# Editing a nanobody against a DUF3889 domain-containing protein

The starting design is a nanobody (VHH) modelled against the strands and adjoining loops of a DUF3889 domain-containing protein from Bacillota.

Target sequence: MLHMFNDVITFPPMKQGRTLVKTYNTYPNAIKQVSASLAGIDYGFSEEQGMFFRSETEVSSTVLTPYQFQISVTFGFRSRQFDKPTDAHIKYNVIAEFR

Starting nanobody: EVQLVESGGGLVQAGGSLRLFCAASGFTLSNAWVAWLRQAPGKRREWVALIVRDGKTDYADSVKDRFTISRDNAKNTVSLQMNSLKPEDTAIYFCARLQDGDDVLWGQGTQVTVSS

Numbering runs sequentially along each chain, not by an antibody scheme. The nanobody's CDR3 lies against a target strand, where D100, G101 and D102 hydrogen-bond with target N25 or T23 and D103 rests on target V21. Nearby, L98 meets target Q68. W33 in CDR1 covers target N25 and Y27. In CDR2, V52 touches target Y27, while L50 and D58 engage target Y67. Framework residue W47 sits against target T65 and P66.

All structures and outcomes here come from computer prediction, with nothing measured in an experiment. Each step is compared with the working design, the best so far.

## 1. L98N + G101T

The CDR3 edits L98N + G101T bring a large predicted loss. Beforehand, L98 lies against target Q68, and G101 forms a backbone hydrogen bond with target T23. The variant cannot be placed reliably, so its contacts are unknown. A branched threonine may crowd the paired backbones, but either edit could be responsible. The starting design stays.

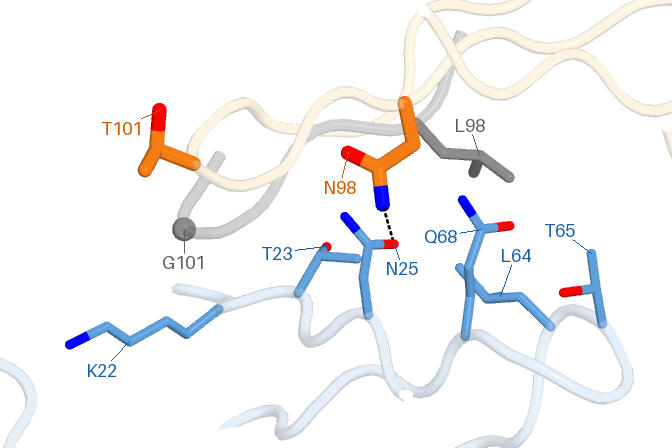
L98N + G101T near target T23 and Q68, with old side chains gray, new ones orange and target residues blue. Here and below, any dashes link polar atoms that lie close in one sampled model; the description keeps to bonds found in a majority of the models.

## 2. D100H + D102H

A predicted gain follows from D100H + D102H, both in CDR3. H100 keeps the hydrogen bond to the backbone of target N25 and extends its packing to target Y24. H102 adds a backbone-to-backbone bond with target T23. Replacing small acidic groups with largely neutral rings may help the loop settle along the strand. Both edits enter the working design, and their contributions cannot be separated.

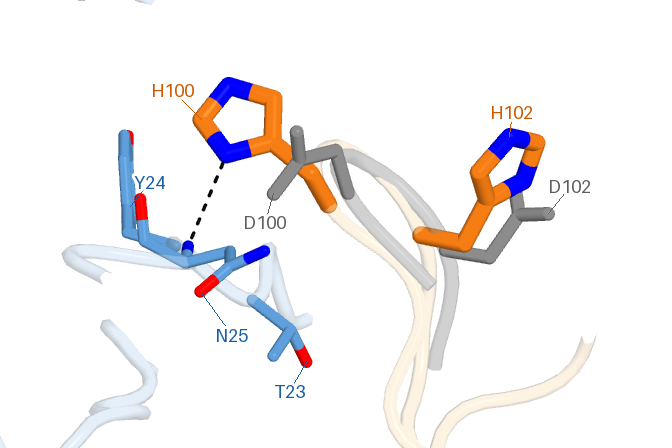
D100H + D102H beside target T23, Y24 and N25.

## 3. L98Q + D103Y

With L98Q + D103Y in CDR3, the predicted loss is large. The original residues rest on target Q68 and V21 respectively, and no dependable arrangement emerges for their replacements. Polar glutamine may suit a sheltered position less well than leucine, or tyrosine may need more room than is available. Neither edit is kept.

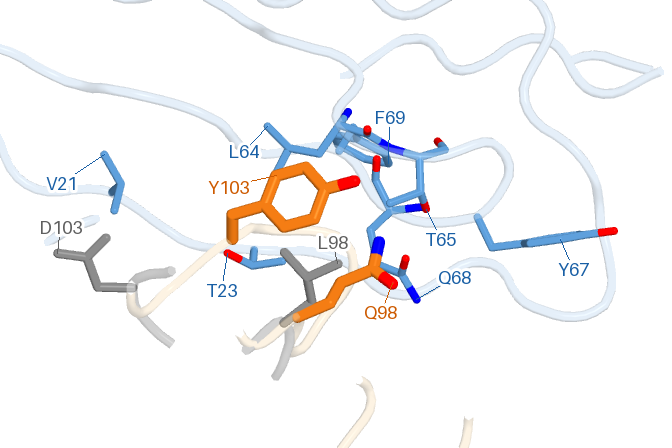
L98Q + D103Y overlaid on the earlier pose, near target V21 and Q68.

## 4. A35L + G101A

Combining A35L in CDR1 with G101A in CDR3 gives a large predicted loss. A35 only grazes target T65, while G101 pairs with the backbone of target T23. Both edits add bulk, and alanine also disfavors some backbone angles open to glycine. Either effect could matter, though the variant's placement is too uncertain to tell. The pair is dropped.

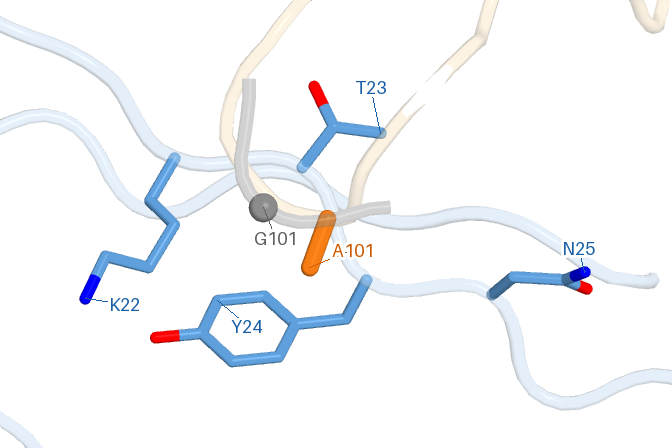
G101A superimposed on the earlier pose, along target K22 to N25.

## 5. W33Y + K56N

W33Y + K56N, in CDR1 and CDR2, produces a predicted gain. Y33 gives up tryptophan's contact with target Q68, but still covers target N25 and Y27 and now hydrogen-bonds to that asparagine. Where K56 scarcely reaches target Y27, N56 forms a hydrogen bond. Binder D58 also recovers the bond and packing with target Y67 seen at the start.

Smaller, neutral hydrogen-bonding side chains plausibly suit this patch of amides and tyrosines. Both edits are carried forward and share the credit.

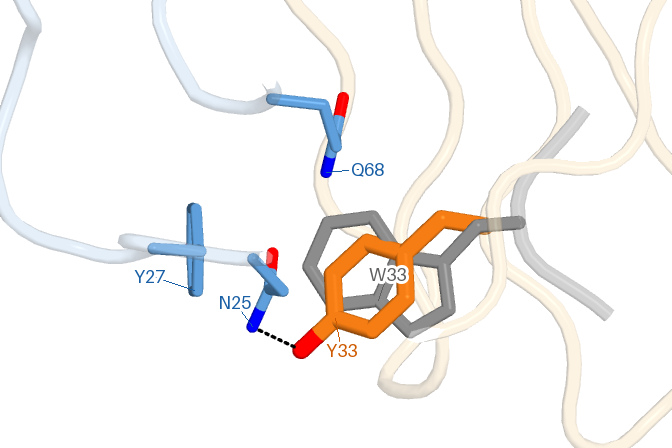
W33Y among target N25, Y27 and Q68.

## 6. H102D + D103P

The CDR3 pair H102D + D103P causes a large predicted loss. In the working design, H102 bonds through its backbone to target T23 and D103 contacts target V21. The variant has no trustworthy pose. Aspartate at 102 is compatible with the starting interface, so the trouble may lie in this particular combination with a rigid neighbor. The working design is unchanged.

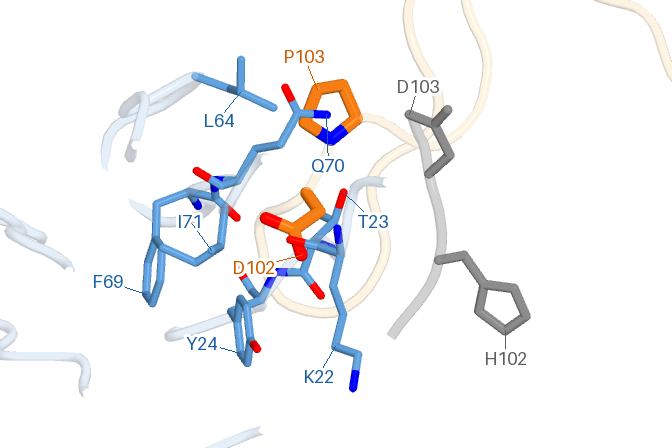
H102D + D103P laid onto the earlier pose, near target T23, L64 and Q70.

## 7. L98Q + D103R

A large predicted loss accompanies L98Q + D103R. The old CDR3 contacts with target Q68 and V21 give way to an unresolved interface. Sharing L98Q with step 3 casts suspicion on the removal of leucine, but both steps also put a big side chain at binder position 103. These edits are set aside.

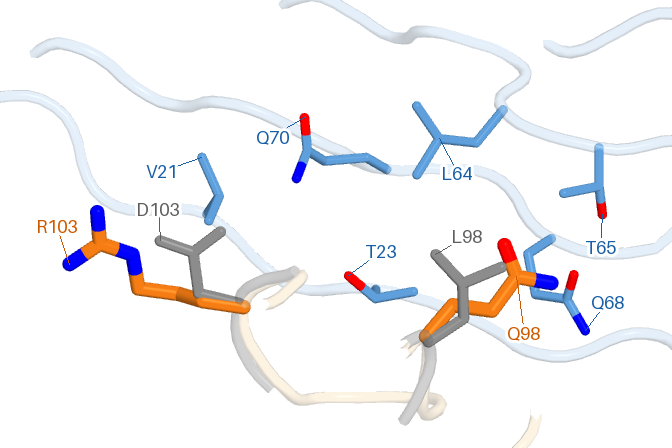
L98Q + D103R on the earlier pose, with target V21, Q68 and Q70.

## 8. L50F + D103E

L50F + D103E comes out as a predicted loss. In CDR2, F50 retains leucine's contact with target Y67 and also reaches target Y27. In CDR3, E103 rests on target V21 as aspartate does. The contacts do not explain the decline, a reminder that touching more of the target need not improve a design. L50 and D103 stay.

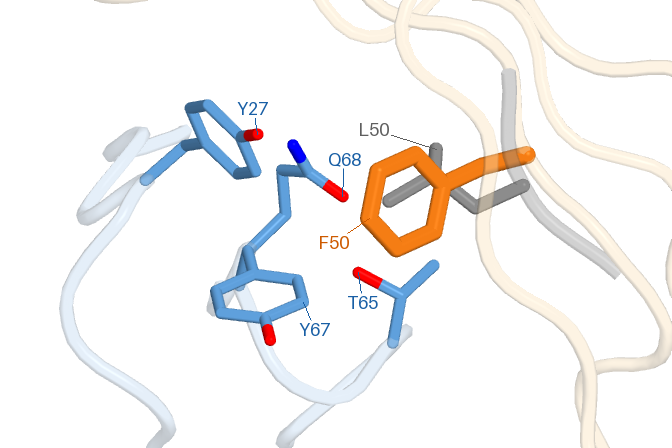
L50F beside target Y27 and Y67.

## 9. Y33F + D103P

For Y33F + D103P, the result is a large predicted loss. Phenylalanine keeps the CDR1 ring but lacks the hydroxyl that probably bonds to target N25. Proline constrains CDR3 where D103 meets target V21. Without a credible model of the new complex, neither change can be singled out, and both are discarded.

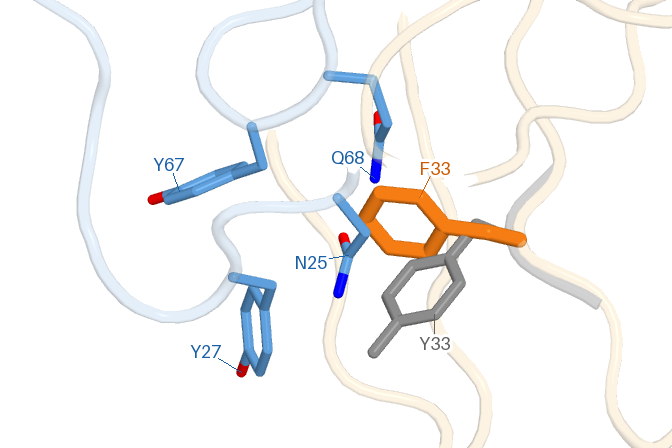
Y33F overlaid on the earlier pose, near target N25 and Y27.

## 10. D103P + V104P

The adjacent edits D103P + V104P yield a predicted gain. Packing against target V21 passes from binder position 103 to 104. P103 only brushes target V21 and T23, while P104 replaces a valine that merely skims target T23, L64 and Q70.

Consecutive prolines may hold CDR3 in a shape that presents a nonpolar ring to the target's valine. D103P also appears in the losses of steps 6 and 9, so its value seems to depend on the accompanying edit. Both prolines join the working design.

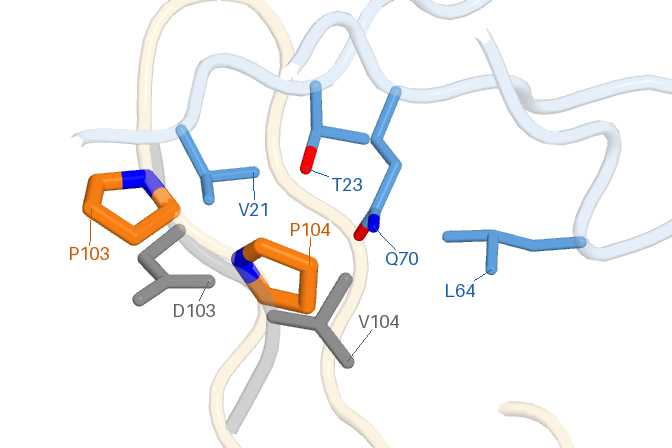
D103P + V104P with target V21, T23, L64 and Q70.

## 11. G101N + P103L

G101N + P103L leads to a large predicted loss. These CDR3 edits replace the glycine paired with target T23 and a proline that hardly contacts the target. The new interface cannot be modelled with confidence. A side chain at 101 might disturb the backbone pairing, or leucine might loosen the loop. Neither is adopted.

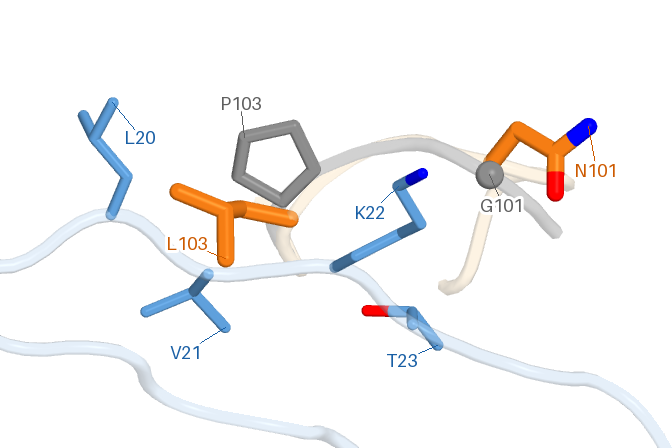
G101N + P103L placed on the earlier pose, along target L20 to T23.

## 12. L50R + H100N

The predicted loss from L50R + H100N is large. Before the edits, L50 in CDR2 leans on target Y67, while H100 in CDR3 meets target Y24 and bonds to the backbone of target N25. Afterwards, the nanobody's position is uncertain. Introducing charge at a packing site and removing the histidine ring are both plausible costs. The working design stands.

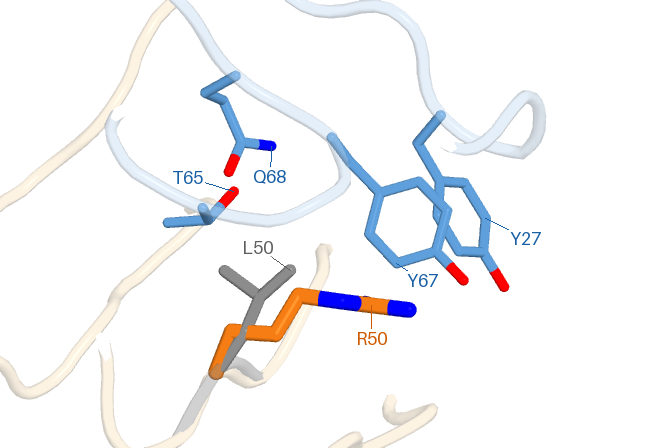
L50R superimposed on the earlier pose, near target Y27 and Y67.

## 13. Y33L + L98H

Editing CDR1 and CDR3 with Y33L + L98H gives a large predicted loss. Leucine lacks the flat ring and hydroxyl that Y33 offers target N25 and Y27. Histidine puts a polar ring where L98 touches target Q68. Either mismatch could explain why no convincing complex emerges, and the edits are left behind.

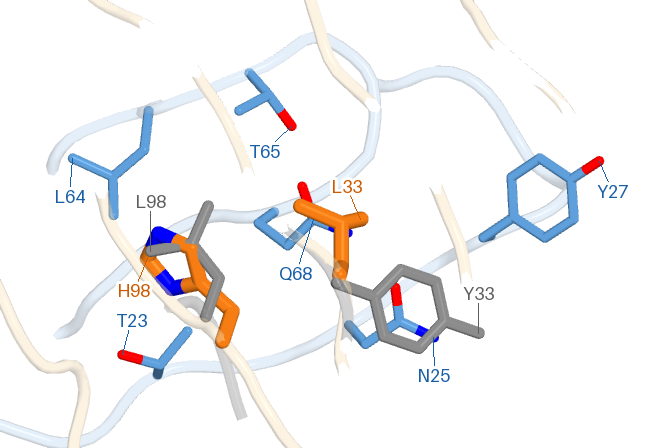
Y33L + L98H on the earlier pose, among target N25, Y27 and Q68.

## 14. Y33T + P104K

Y33T + P104K results in a large predicted loss. Threonine has a hydroxyl, but is probably too short to reproduce tyrosine's contacts with target N25 and Y27. Flexible, charged lysine replaces the CDR3 proline resting on target V21. No reliable structure distinguishes these possible causes, and Y33 and P104 remain.

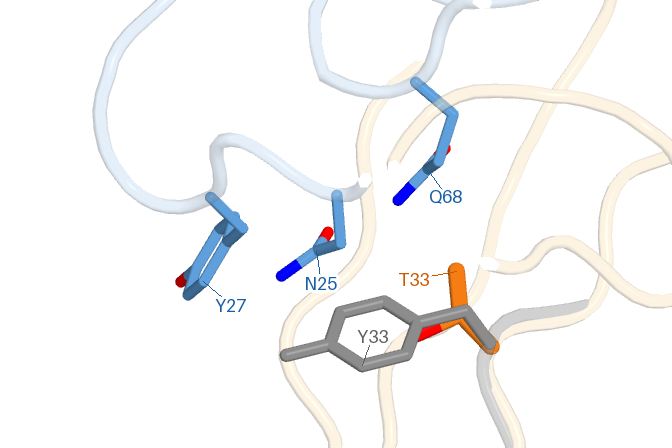
Y33T laid onto the earlier pose, beside target N25, Y27 and Q68.

## 15. G101F + H102Y

A large predicted loss follows G101F + H102Y. Both original CDR3 residues bond to target T23 through their backbones. Side chains can still influence such bonds, and neighboring bulky rings may keep the chains from lining up. The variant's own contacts remain undetermined, and it is not carried forward.

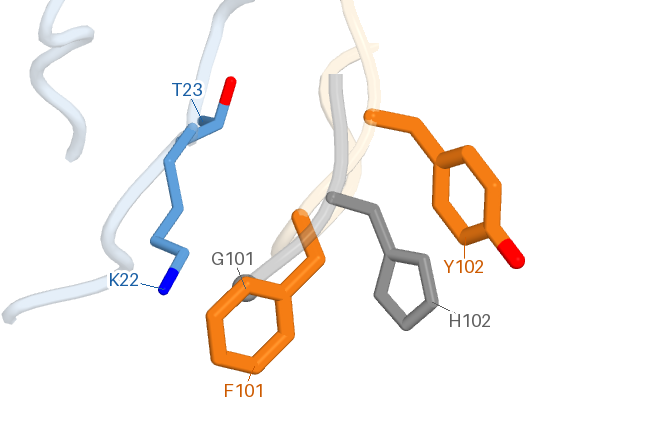
G101F + H102Y next to target K22 and T23.

## 16. Y33L + D58W

With Y33L + D58W, the design suffers a large predicted loss. Y33 in CDR1 hydrogen-bonds to target N25, and D58 in CDR2 does so to target Y67. Leucine's side chain cannot form such bonds, and bulky tryptophan cannot accept them as aspartate does. Losing these polar partners may be why the nanobody finds no clear placement. Both edits are rejected.

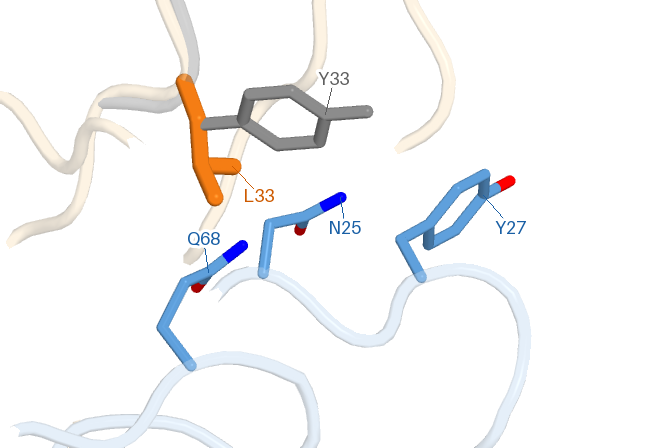
Y33L overlaid on the earlier pose, with target N25, Y27 and Q68.

## 17. Y33H + L50V

Y33H + L50V registers a large predicted loss. Both edits shorten side chains, one facing target N25 and Y27 from CDR1, the other facing target Y67 from CDR2. Related chemistry may be insufficient without the same reach, although the modelled pose is too doubtful to confirm this. The working design is retained.

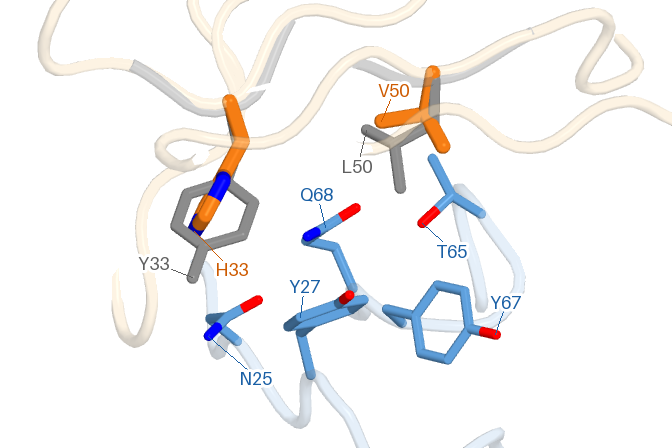
Y33H + L50V on the earlier pose, near target N25, Y27 and Y67.

## 18. Y33F + L98N

The outcome of Y33F + L98N is a large predicted loss. F33 contacts target Y67 and Q68 in place of target N25 and Y27. N98 keeps leucine's contact with target Q68, adds a hydrogen bond to it and reaches target T23. Meanwhile, binder P104 comes away from target V21. The new contacts apparently fail to compensate for those lost, and the pair is not kept.

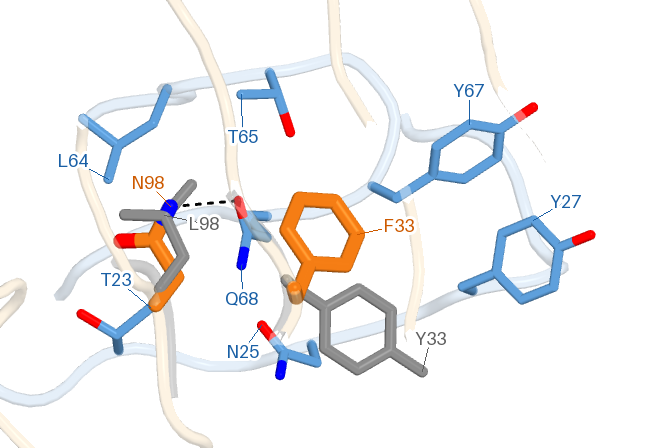
Y33F + L98N among target T23, N25, Y27, Y67 and Q68.

## What this target wants from a binder

The best design overall is the one from step 10. It carries W33Y + K56N + D100H + D102H + D103P + V104P, with a large predicted gain over the start and a confidently modelled interface.

Final nanobody: EVQLVESGGGLVQAGGSLRLFCAASGFTLSNAYVAWLRQAPGKRREWVALIVRDGNTDYADSVKDRFTISRDNAKNTVSLQMNSLKPEDTAIYFCARLQHGHPPLWGQGTQVTVSS

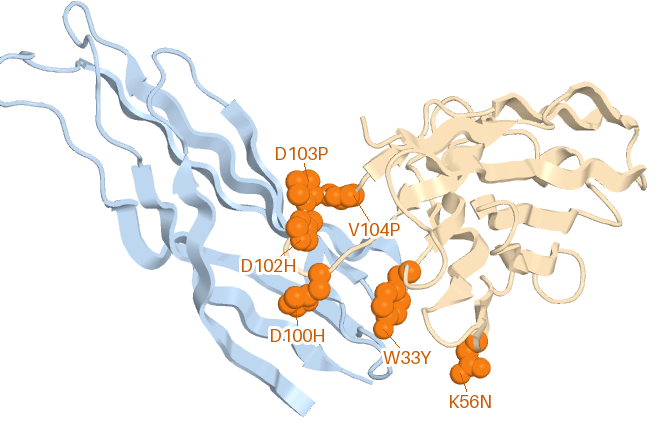
The whole final complex, with the target pale blue, the binder pale orange and side chains that differ from the start as orange spheres.

Along the target strand from V21 to N25, the predictions favor a CDR3 that pairs backbone to backbone. Binder G101 and H102 bond to target T23, H100 lays a ring against target Y24, and P104, preceded by another proline, covers target V21.

Around the target's loops, they favor packing combined with hydrogen bonds. Binder Y33 supplies a ring and hydroxyl for target N25 and Y27, while small polar N56 and D58 bond to target Y27 and Y67 respectively. Hydrophobic L50 and L98 meet target Y67 and Q68. Binder W47 and V52 also contribute contacts, though no step tests them.

The predictions argue against adding a side chain at binder position 101, making 98 polar, replacing L50, or exchanging Y33 for phenylalanine or something smaller. Because every step changes two residues, these preferences are inferred from recurring patterns, and none is established for a single edit.